# Designing a minibinder for spermidine N(1)-acetyltransferase

The target is a bacterial spermidine N(1)-acetyltransferase.

Target sequence: MQLEIDDYYLRSLDVEDADTFYSWSRDREVTLYSLSAYAYPQSKSDIEKWLLSINSSAKNVSFGICNKNNDQLIGYAGLSSISTLNRSGEYFILIGEKEYWGKGVGTSITKVVTDYAIRTLGLHRVQLTACSLNQAAIKAYCKAGYQHEGVMRQSGFRNGEFVDKVLMSVLSTEWAAM

Starting minibinder: MEKLLKQLEEIAAEMAEEGNMDVNDFFNRSEEVAKENGLSEKEFYKLLAPGFDLYDKAKAEYEKAQKAKQ

This is the structural model for those sequences.
Amino acid sequence: MQLEIDDYYLRSLDVEDADTFYSWSRDREVTLYSLSAYAYPQSKSDIEKWLLSINSSAKNVSFGICNKNNDQLIGYAGLSSISTLNRSGEYFILIGEKEYWGKGVGTSITKVVTDYAIRTLGLHRVQLTACSLNQAAIKAYCKAGYQHEGVMRQSGFRNGEFVDKVLMSVLSTEWAAM
Amino acid sequence: MEKLLKQLEEIAAEMAEEGNMDVNDFFNRSEEVAKENGLSEKEFYKLLAPGFDLYDKAKAEYEKAQKAKQ
């Protein structure tokens, strides 16, 4: 699988990526608003087991995000909870290398993965959630064409506080009109 | 919507003059404008899509100006 945009490409994840994932899991700034899997400490052994099985289910597709120039793994993105019956899935992204924040990477990767979800996987609906305090992520999703759908009240717990999550989505008919 | 987008553009310009291009501040100031004009959350996010393009343009100009001072 080869998906590319700008200075980045997407590749399959491998167990050798575990050190990089482990370093991200230990960085509080990276984990603050990130995916639920990073809300709790994880061992390197747990990460290795996760990587070995990451694409074993047809309900999930995961890609490593790499810089074309040096092949550095900078994050990962993909789709979870894929429902063939409903033609739907949930988009996720983590950019673990902070030097790549604020440079449009989130928008670019979101566009590429969403296009793959709709055009290759045949999904009609792609949804996501974002911590309401993570306005940088919300910016990336807005620019990628996602629309506000609602607020999931106190659906997250971070820094000892309950936080709202914003539900956003895009439909295949909307995507085709872009 | 065009009037509101102009207000968002003015927010970005004001932020640049203040030396502050924090995307969170742009979001929060834009949300105040939306609330003052009675926009629902859905309408606010629709305004934000082009609003973020205006913010990005202002940020790029700000960063170019800061680089010229080095």
């Amino acid at each position: 699988m080869q998906l590319e945009i700008d200075d980045y490409y997407l590749r399959s994840l491998d167990v050798e990526d575990a050190d990089t994932f482990y370093s991200w899991s230990r960085d509080r700034e990276v984990t603050l608003y990130s995916l639920s899997a990073y809300a709790y400490p994880q061992s390197k052994s747990d990460i290795e087991k996760w990587l070995l099985s990451i694409n074993s289910s047809a309900k999930n597709v995961s890609f490593g995000i790499c810089n074309k120039n040096n092949d550095q793994l900078i994050g990962y993105a993909g789709l979870s909870s894929i429902s063939t019956l409903n033609r739907s899935g949930e988009y996720f992204i983590l950019i673990g290398e902070k030097e790549y924040w604020g440079k449009g990477v989130g928008t670019s990767i979101t566009k590429v993965v969403t296009d793959y979800a709709i055009r290759t996987l045949g999904l009609h609906r792609v949804q996501l959630t974002a911590c309401s305090l993570n306005q940088a992520a919300i910016k990336a999703y807005c620019k990628a064409g996602y629309q506000h759908e609602g607020v999931m009240r106190q659906s997250g717990f971070r820094n000892g506080e309950f936080v709202d999550k914003v539900l956003m989505s895009v439909l295949s008919t909307e995507w085709a009109a872009m | 919507m065009e009037k509101l987008l102009k207000q968002l553009e003015e927010i970005a310009a004001e932020m640049a003059e203040e030396g502050n291009m924090d995307v969170n501040d742009f979001f929060n100031r834009s949300e105040e404008v939306a609330k003052e004009n009675g926009l629902s959350e859905k309408e606010f996010y629709k305004l934000l899509a082009p609003g973020f393009d205006l913010y990005d343009k202002a940020k790029a100009e700000y960063e170019k100006a800061q680089k010229a001072k080095q």

All structures and binding effects described here are computed, not measured.

## The contacts at target His148 and Gln135

Design 1 applies Glu41Leu + Ala49Glu + Asp56Glu to helix 3 of the starting binder, our initial template. Glu41 hydrogen-bonds to the target's His148, Ala49 grazes its Cys142, and Asp56 forms salt bridges with its Lys139 and Lys143. The design ranks worse and cannot be placed reliably on the target. Leucine cannot keep the hydrogen bond and both glutamates add length, but no single mutation can be blamed.

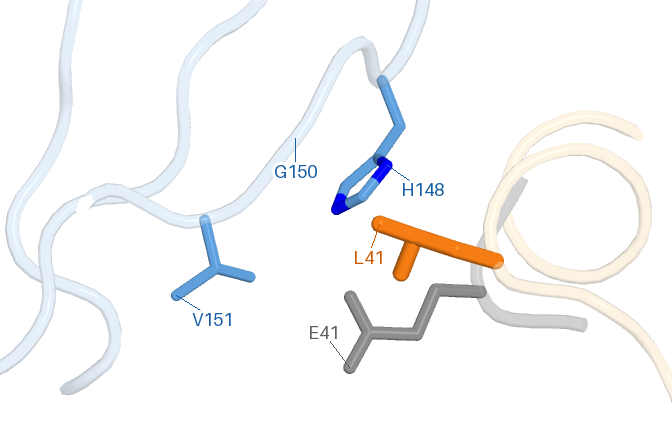
Glu41Leu, overlaid on the template's pose near target His148, Gly150 and Val151, with the old side chain gray, the new one orange and target residues blue. These views use one predicted model apiece and draw its polar contacts as dashes; the discussion ignores those that don't recur across predictions.

Design 2 makes only Glu41Asp, shortening the hydrogen-bonding partner of target His148. It outperforms the template in silico and replaces it. Asp41 rests against the histidine without the hydrogen bond, so that bond appears dispensable. A shorter acidic side chain may simply fit more easily.

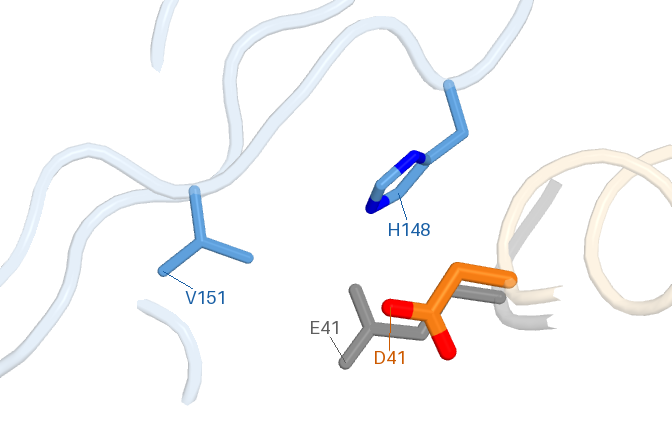
Glu41Asp beside target His148 and Val151.

In design 3, Asn24Ser changes a helix 2 residue that lies against the target's Gln135. The mutation is predicted to destabilize the complex greatly, and no dependable binding geometry emerges. In this template, the smaller serine may not make up for the contact that asparagine supplies.

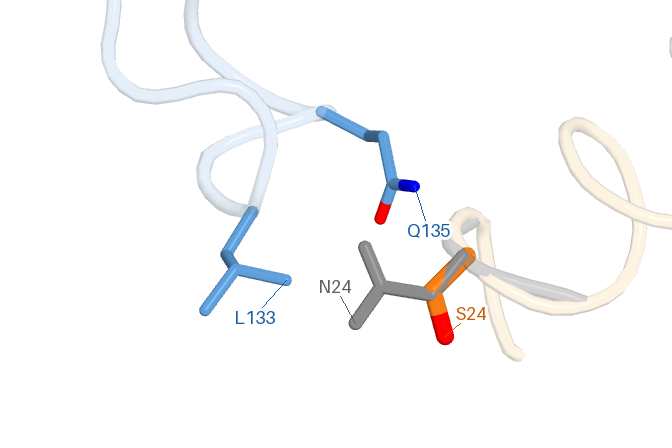
Asn24Ser, overlaid on the template's pose near target Leu133 and Gln135.

Design 4 introduces Ala60Glu in helix 3, where the alanine has no lasting contact with the target. It ranks better and becomes the template. Glu60 has no steady partner either, so contacts do not explain the gain. One possibility is that extra negative charge complements the target's Lys139 and Lys143 from a distance.

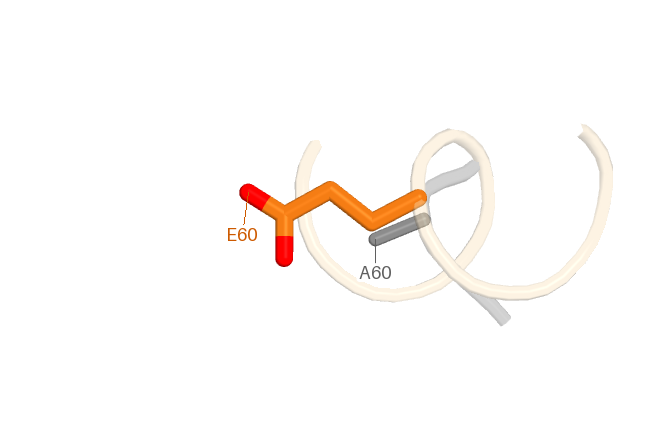
Ala60Glu, with no target residue near enough to be shown.

With Asp41Glu, design 5 restores the longer side chain where aspartate meets target His148. This is expected to reduce affinity, so Asp41 stays. The glutamate touches the histidine but does not recover its hydrogen bond. Aspartate has now come out ahead in two backgrounds, which suggests that length matters here even when charge is unchanged.

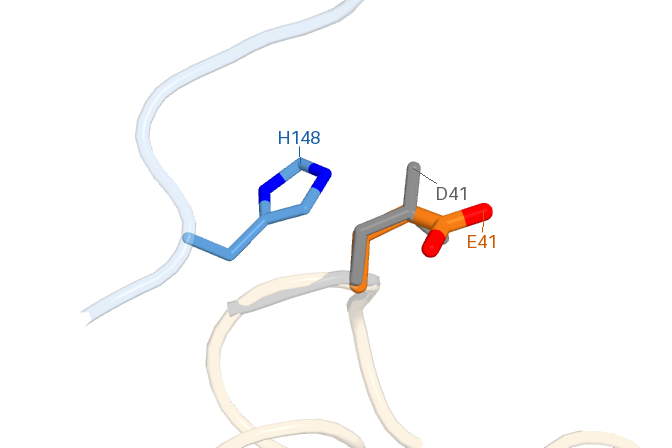
Asp41Glu next to target His148.

Design 6 tests Asn24Asp, exchanging the amide that contacts target Gln135 for a carboxylate. It ranks far worse, and its placement is uncertain. The two side chains are similar in shape, so the likely cost is the added charge or the loss of a hydrogen-bond donor.

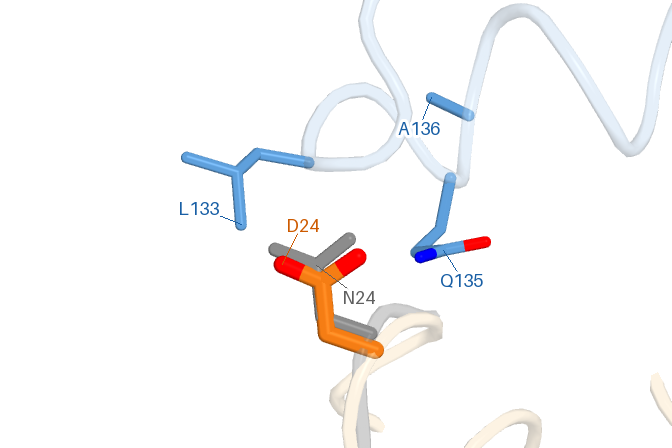
Asn24Asp near target Leu133, Gln135 and Ala136.

## Helix 2 and the aromatic contacts

Design 7 combines Val23Tyr + Asn24Gln + Tyr45Phe. Binder Val23 sits against target Ala136 and Asn24 against Gln135, while Tyr45 covers a largely hydrophobic patch formed by the target's Ile138, Cys142, His148, Val166 and Met168. The combination underperforms badly in silico, with no trustworthy pose. Enlarging two adjacent residues could crowd helix 2 against the target, although their effects cannot be separated from the loss of the hydroxyl at position 45.

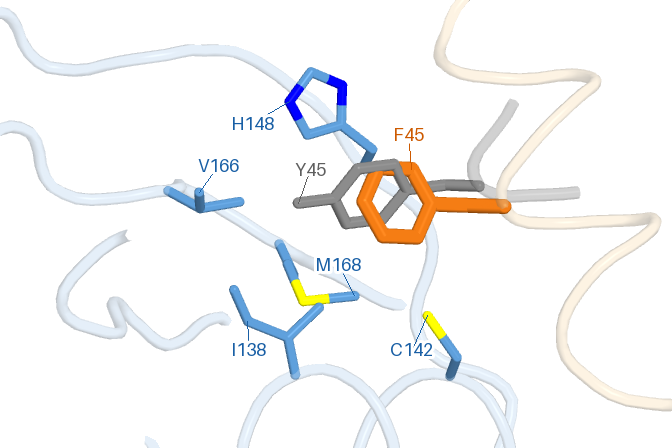
Tyr45Phe among target Ile138, Cys142, His148, Val166 and Met168.

Design 8 carries Asn24Ser + Phe27Tyr + Lys64Glu. The binder's Asn24 and Phe27 both lean on target Gln135, whereas Lys64 has no regular partner. A large enhancement of affinity is expected, and all three mutations enter the template. Ser24 now hydrogen-bonds to Gln135, Tyr27 keeps the aromatic contact with it, and Glu64 remains without a steady contact.

Recall that Asn24Ser alone ranks far worse in design 3, so its effect appears to depend on context. Tyr27 might help position the serine, or Glu64 and the previously added Glu60 might improve the charge match. The gain belongs to the combination.

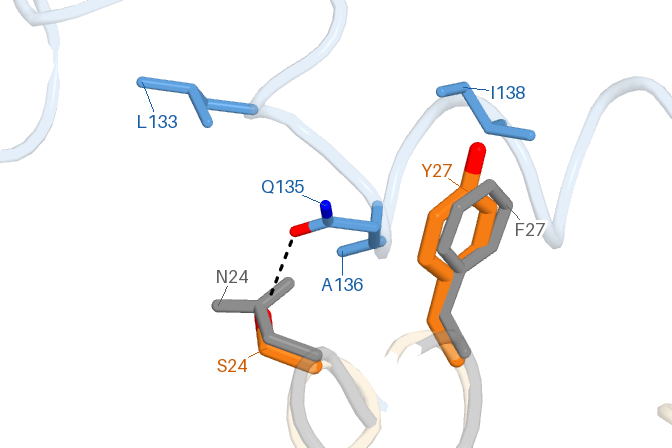
Phe27Tyr + Asn24Ser near target Leu133, Gln135, Ala136 and Ile138.

Three aromatic residues change in design 9, Tyr27Glu + Phe52Leu + Tyr55Phe. Tyr27 contacts target Gln135, Phe52 lies across target Lys139, Cys142 and Lys143, and Tyr55 also rests on Lys139. The result ranks far worse, and the binder has no well-defined position. Rings offer broad surfaces for the hydrocarbon portions of lysine and glutamine, so removing two plausibly costs packing, though the individual contributions are unknown.

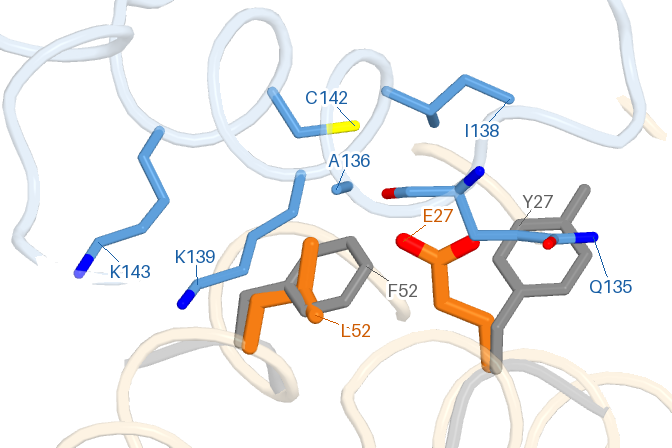
Phe52Leu + Tyr27Glu, overlaid on the template's pose near target Gln135, Ala136, Ile138, Lys139, Cys142 and Lys143.

## Around target Lys139 and Lys143

Design 10 makes Asp56Asn, neutralizing the binder residue that forms salt bridges with both of these lysines. Strong destabilization of the complex is predicted, and the pose becomes unreliable. Asparagine preserves the size of aspartate, which points to the negative charge as the important feature.

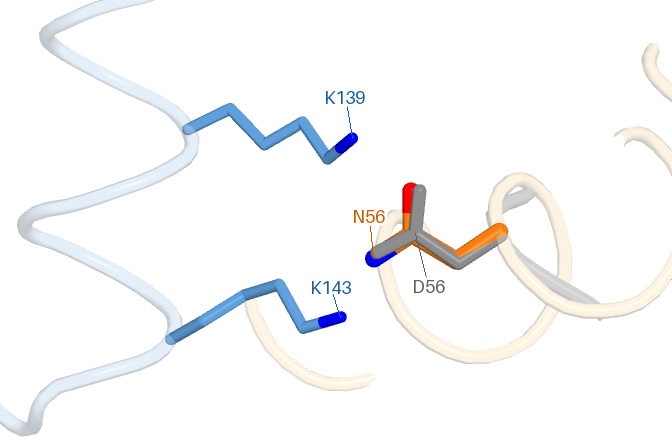
Asp56Asn, overlaid on the template's pose beside target Lys139 and Lys143.

In design 11, Val23Ala trims a side chain that now touches both Ala136 and Lys139 of the target. This design falls far below the template in silico and yields no convincing arrangement of the two proteins. Valine's branched side chain probably fills space that a lone methyl group cannot.

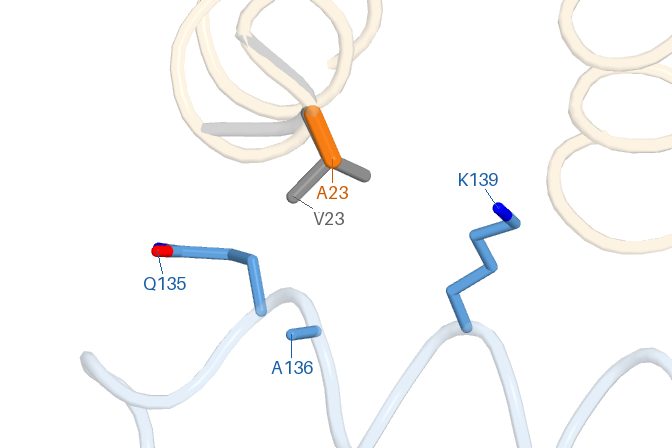
Val23Ala, overlaid on the template's pose near target Gln135, Ala136 and Lys139.

## The margins and the hydrophobic patch

Design 12 introduces Lys42Tyr, where the binder's lysine only brushes target His148. It ranks much worse, with no clear binding mode. So light a contact does little to explain the loss, but a rigid ring may fit poorly where a flexible chain can bend away.

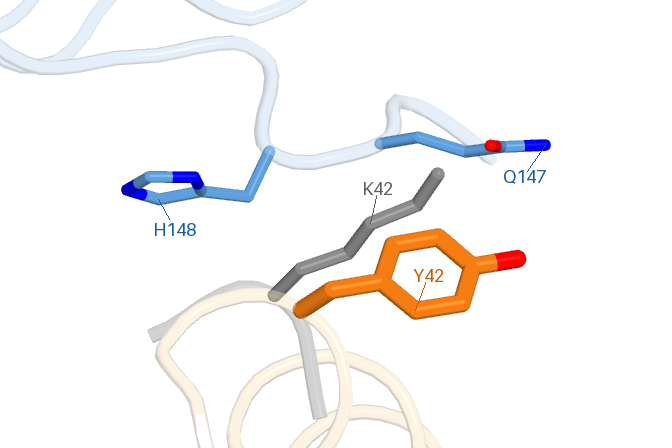
Lys42Tyr, overlaid on the template's pose near target Gln147 and His148.

Design 13 uses Ala49Ser to add a hydroxyl to a residue that just reaches target Cys142. The ranking is essentially unchanged, and the template keeps alanine. Ser49 does form a hydrogen bond to the backbone of Cys142. Its benefit may be cancelled by the cost of taking a hydroxyl out of water, or by serine's weaker preference for helices.

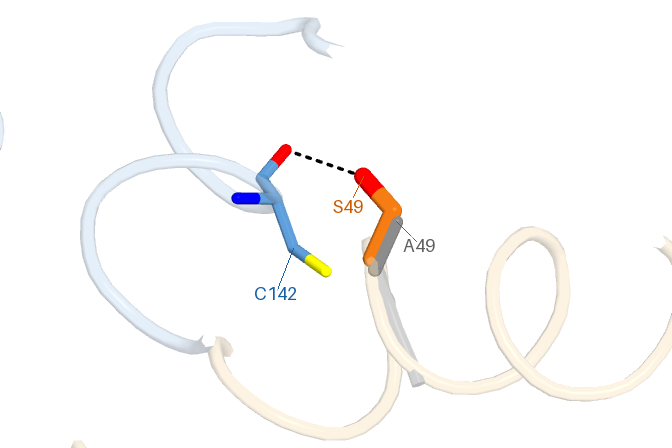
Ala49Ser beside target Cys142.

In design 14, Glu32Arg reverses the charge of a helix 2 residue with no persistent target contact. The design outperforms the template in silico and takes its place. Arg32 also lacks a steady partner on the target, so the contacts offer no explanation. The gain does caution against assuming that more negative charge is always better.

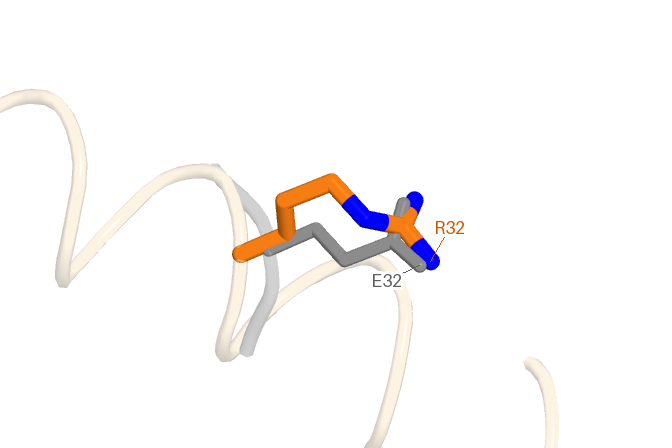
Glu32Arg, with no target residue close enough to appear.

Design 15 combines Met21Leu + Lys42Arg + Tyr45Phe. Met21 lies in a binder loop without stable target contact, Lys42 skims target Gln147 and His148, and Tyr45 covers the hydrophobic patch. The set is expected to reduce affinity and is not retained. Leu21 still has no steady partner, Arg42 grazes only His148, and Phe45 touches the same target residues as tyrosine. Elsewhere, binder Lys59 gains a hydrogen bond to the backbone of target Gly102. These contacts do not identify a cause, and the missing tyrosine hydroxyl is only one candidate.

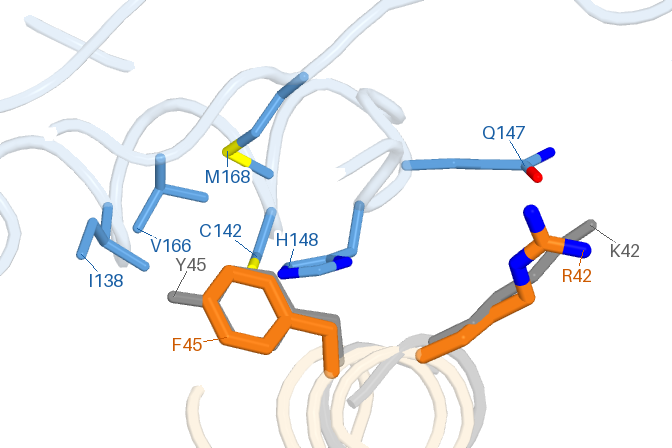
Tyr45Phe + Lys42Arg near target Ile138, Cys142, Gln147, His148, Val166 and Met168.

## What the predictions favor

The best binder overall is design 14, which carries Asn24Ser + Phe27Tyr + Glu32Arg + Glu41Asp + Ala60Glu + Lys64Glu. It ranks far better than the starting binder, and its interface is predicted with confidence.

Final sequence: MEKLLKQLEEIAAEMAEEGNMDVSDFYNRSERVAKENGLSDKEFYKLLAPGFDLYDKAKEEYEEAQKAKQ

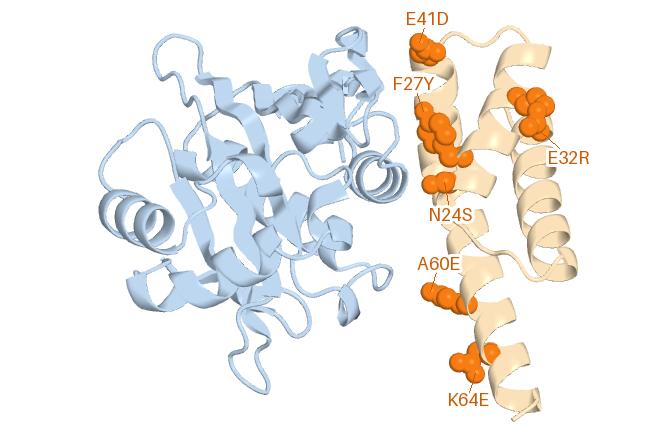
The whole final complex, with the target pale blue, the binder pale orange and side chains that differ from the start shown as orange spheres.

On binder helix 2, the predictions favor valine at 23 against target Ala136 and Lys139. They also favor Ser24 and Tyr27 against target Gln135, a pair supported only in combination with Glu60 and Glu64.

On helix 3, the preferred design puts a short acidic residue at 41 beside target His148 and tyrosine at 45 over the hydrophobic patch. Aromatic Phe52 and Tyr55 lie against the target's lysine-bearing helix, where binder Asp53 pairs with Lys143 and Asp56 with both Lys139 and Lys143. Of these helix 3 residues, only those at 41 and 56 are tested individually. Away from direct contact, Arg32 and Glu60 are each favored for reasons that remain unclear.

The predictions argue against neutralizing Asp56, shrinking Val23, lengthening Asp41, placing aspartate at 24 or tyrosine at 42, and replacing several aromatic contacts at once. An added hydrogen bond is not in itself a predicted gain, and this target appears to ask above all for well-fitted packing and negative charge beside its Lys139 and Lys143.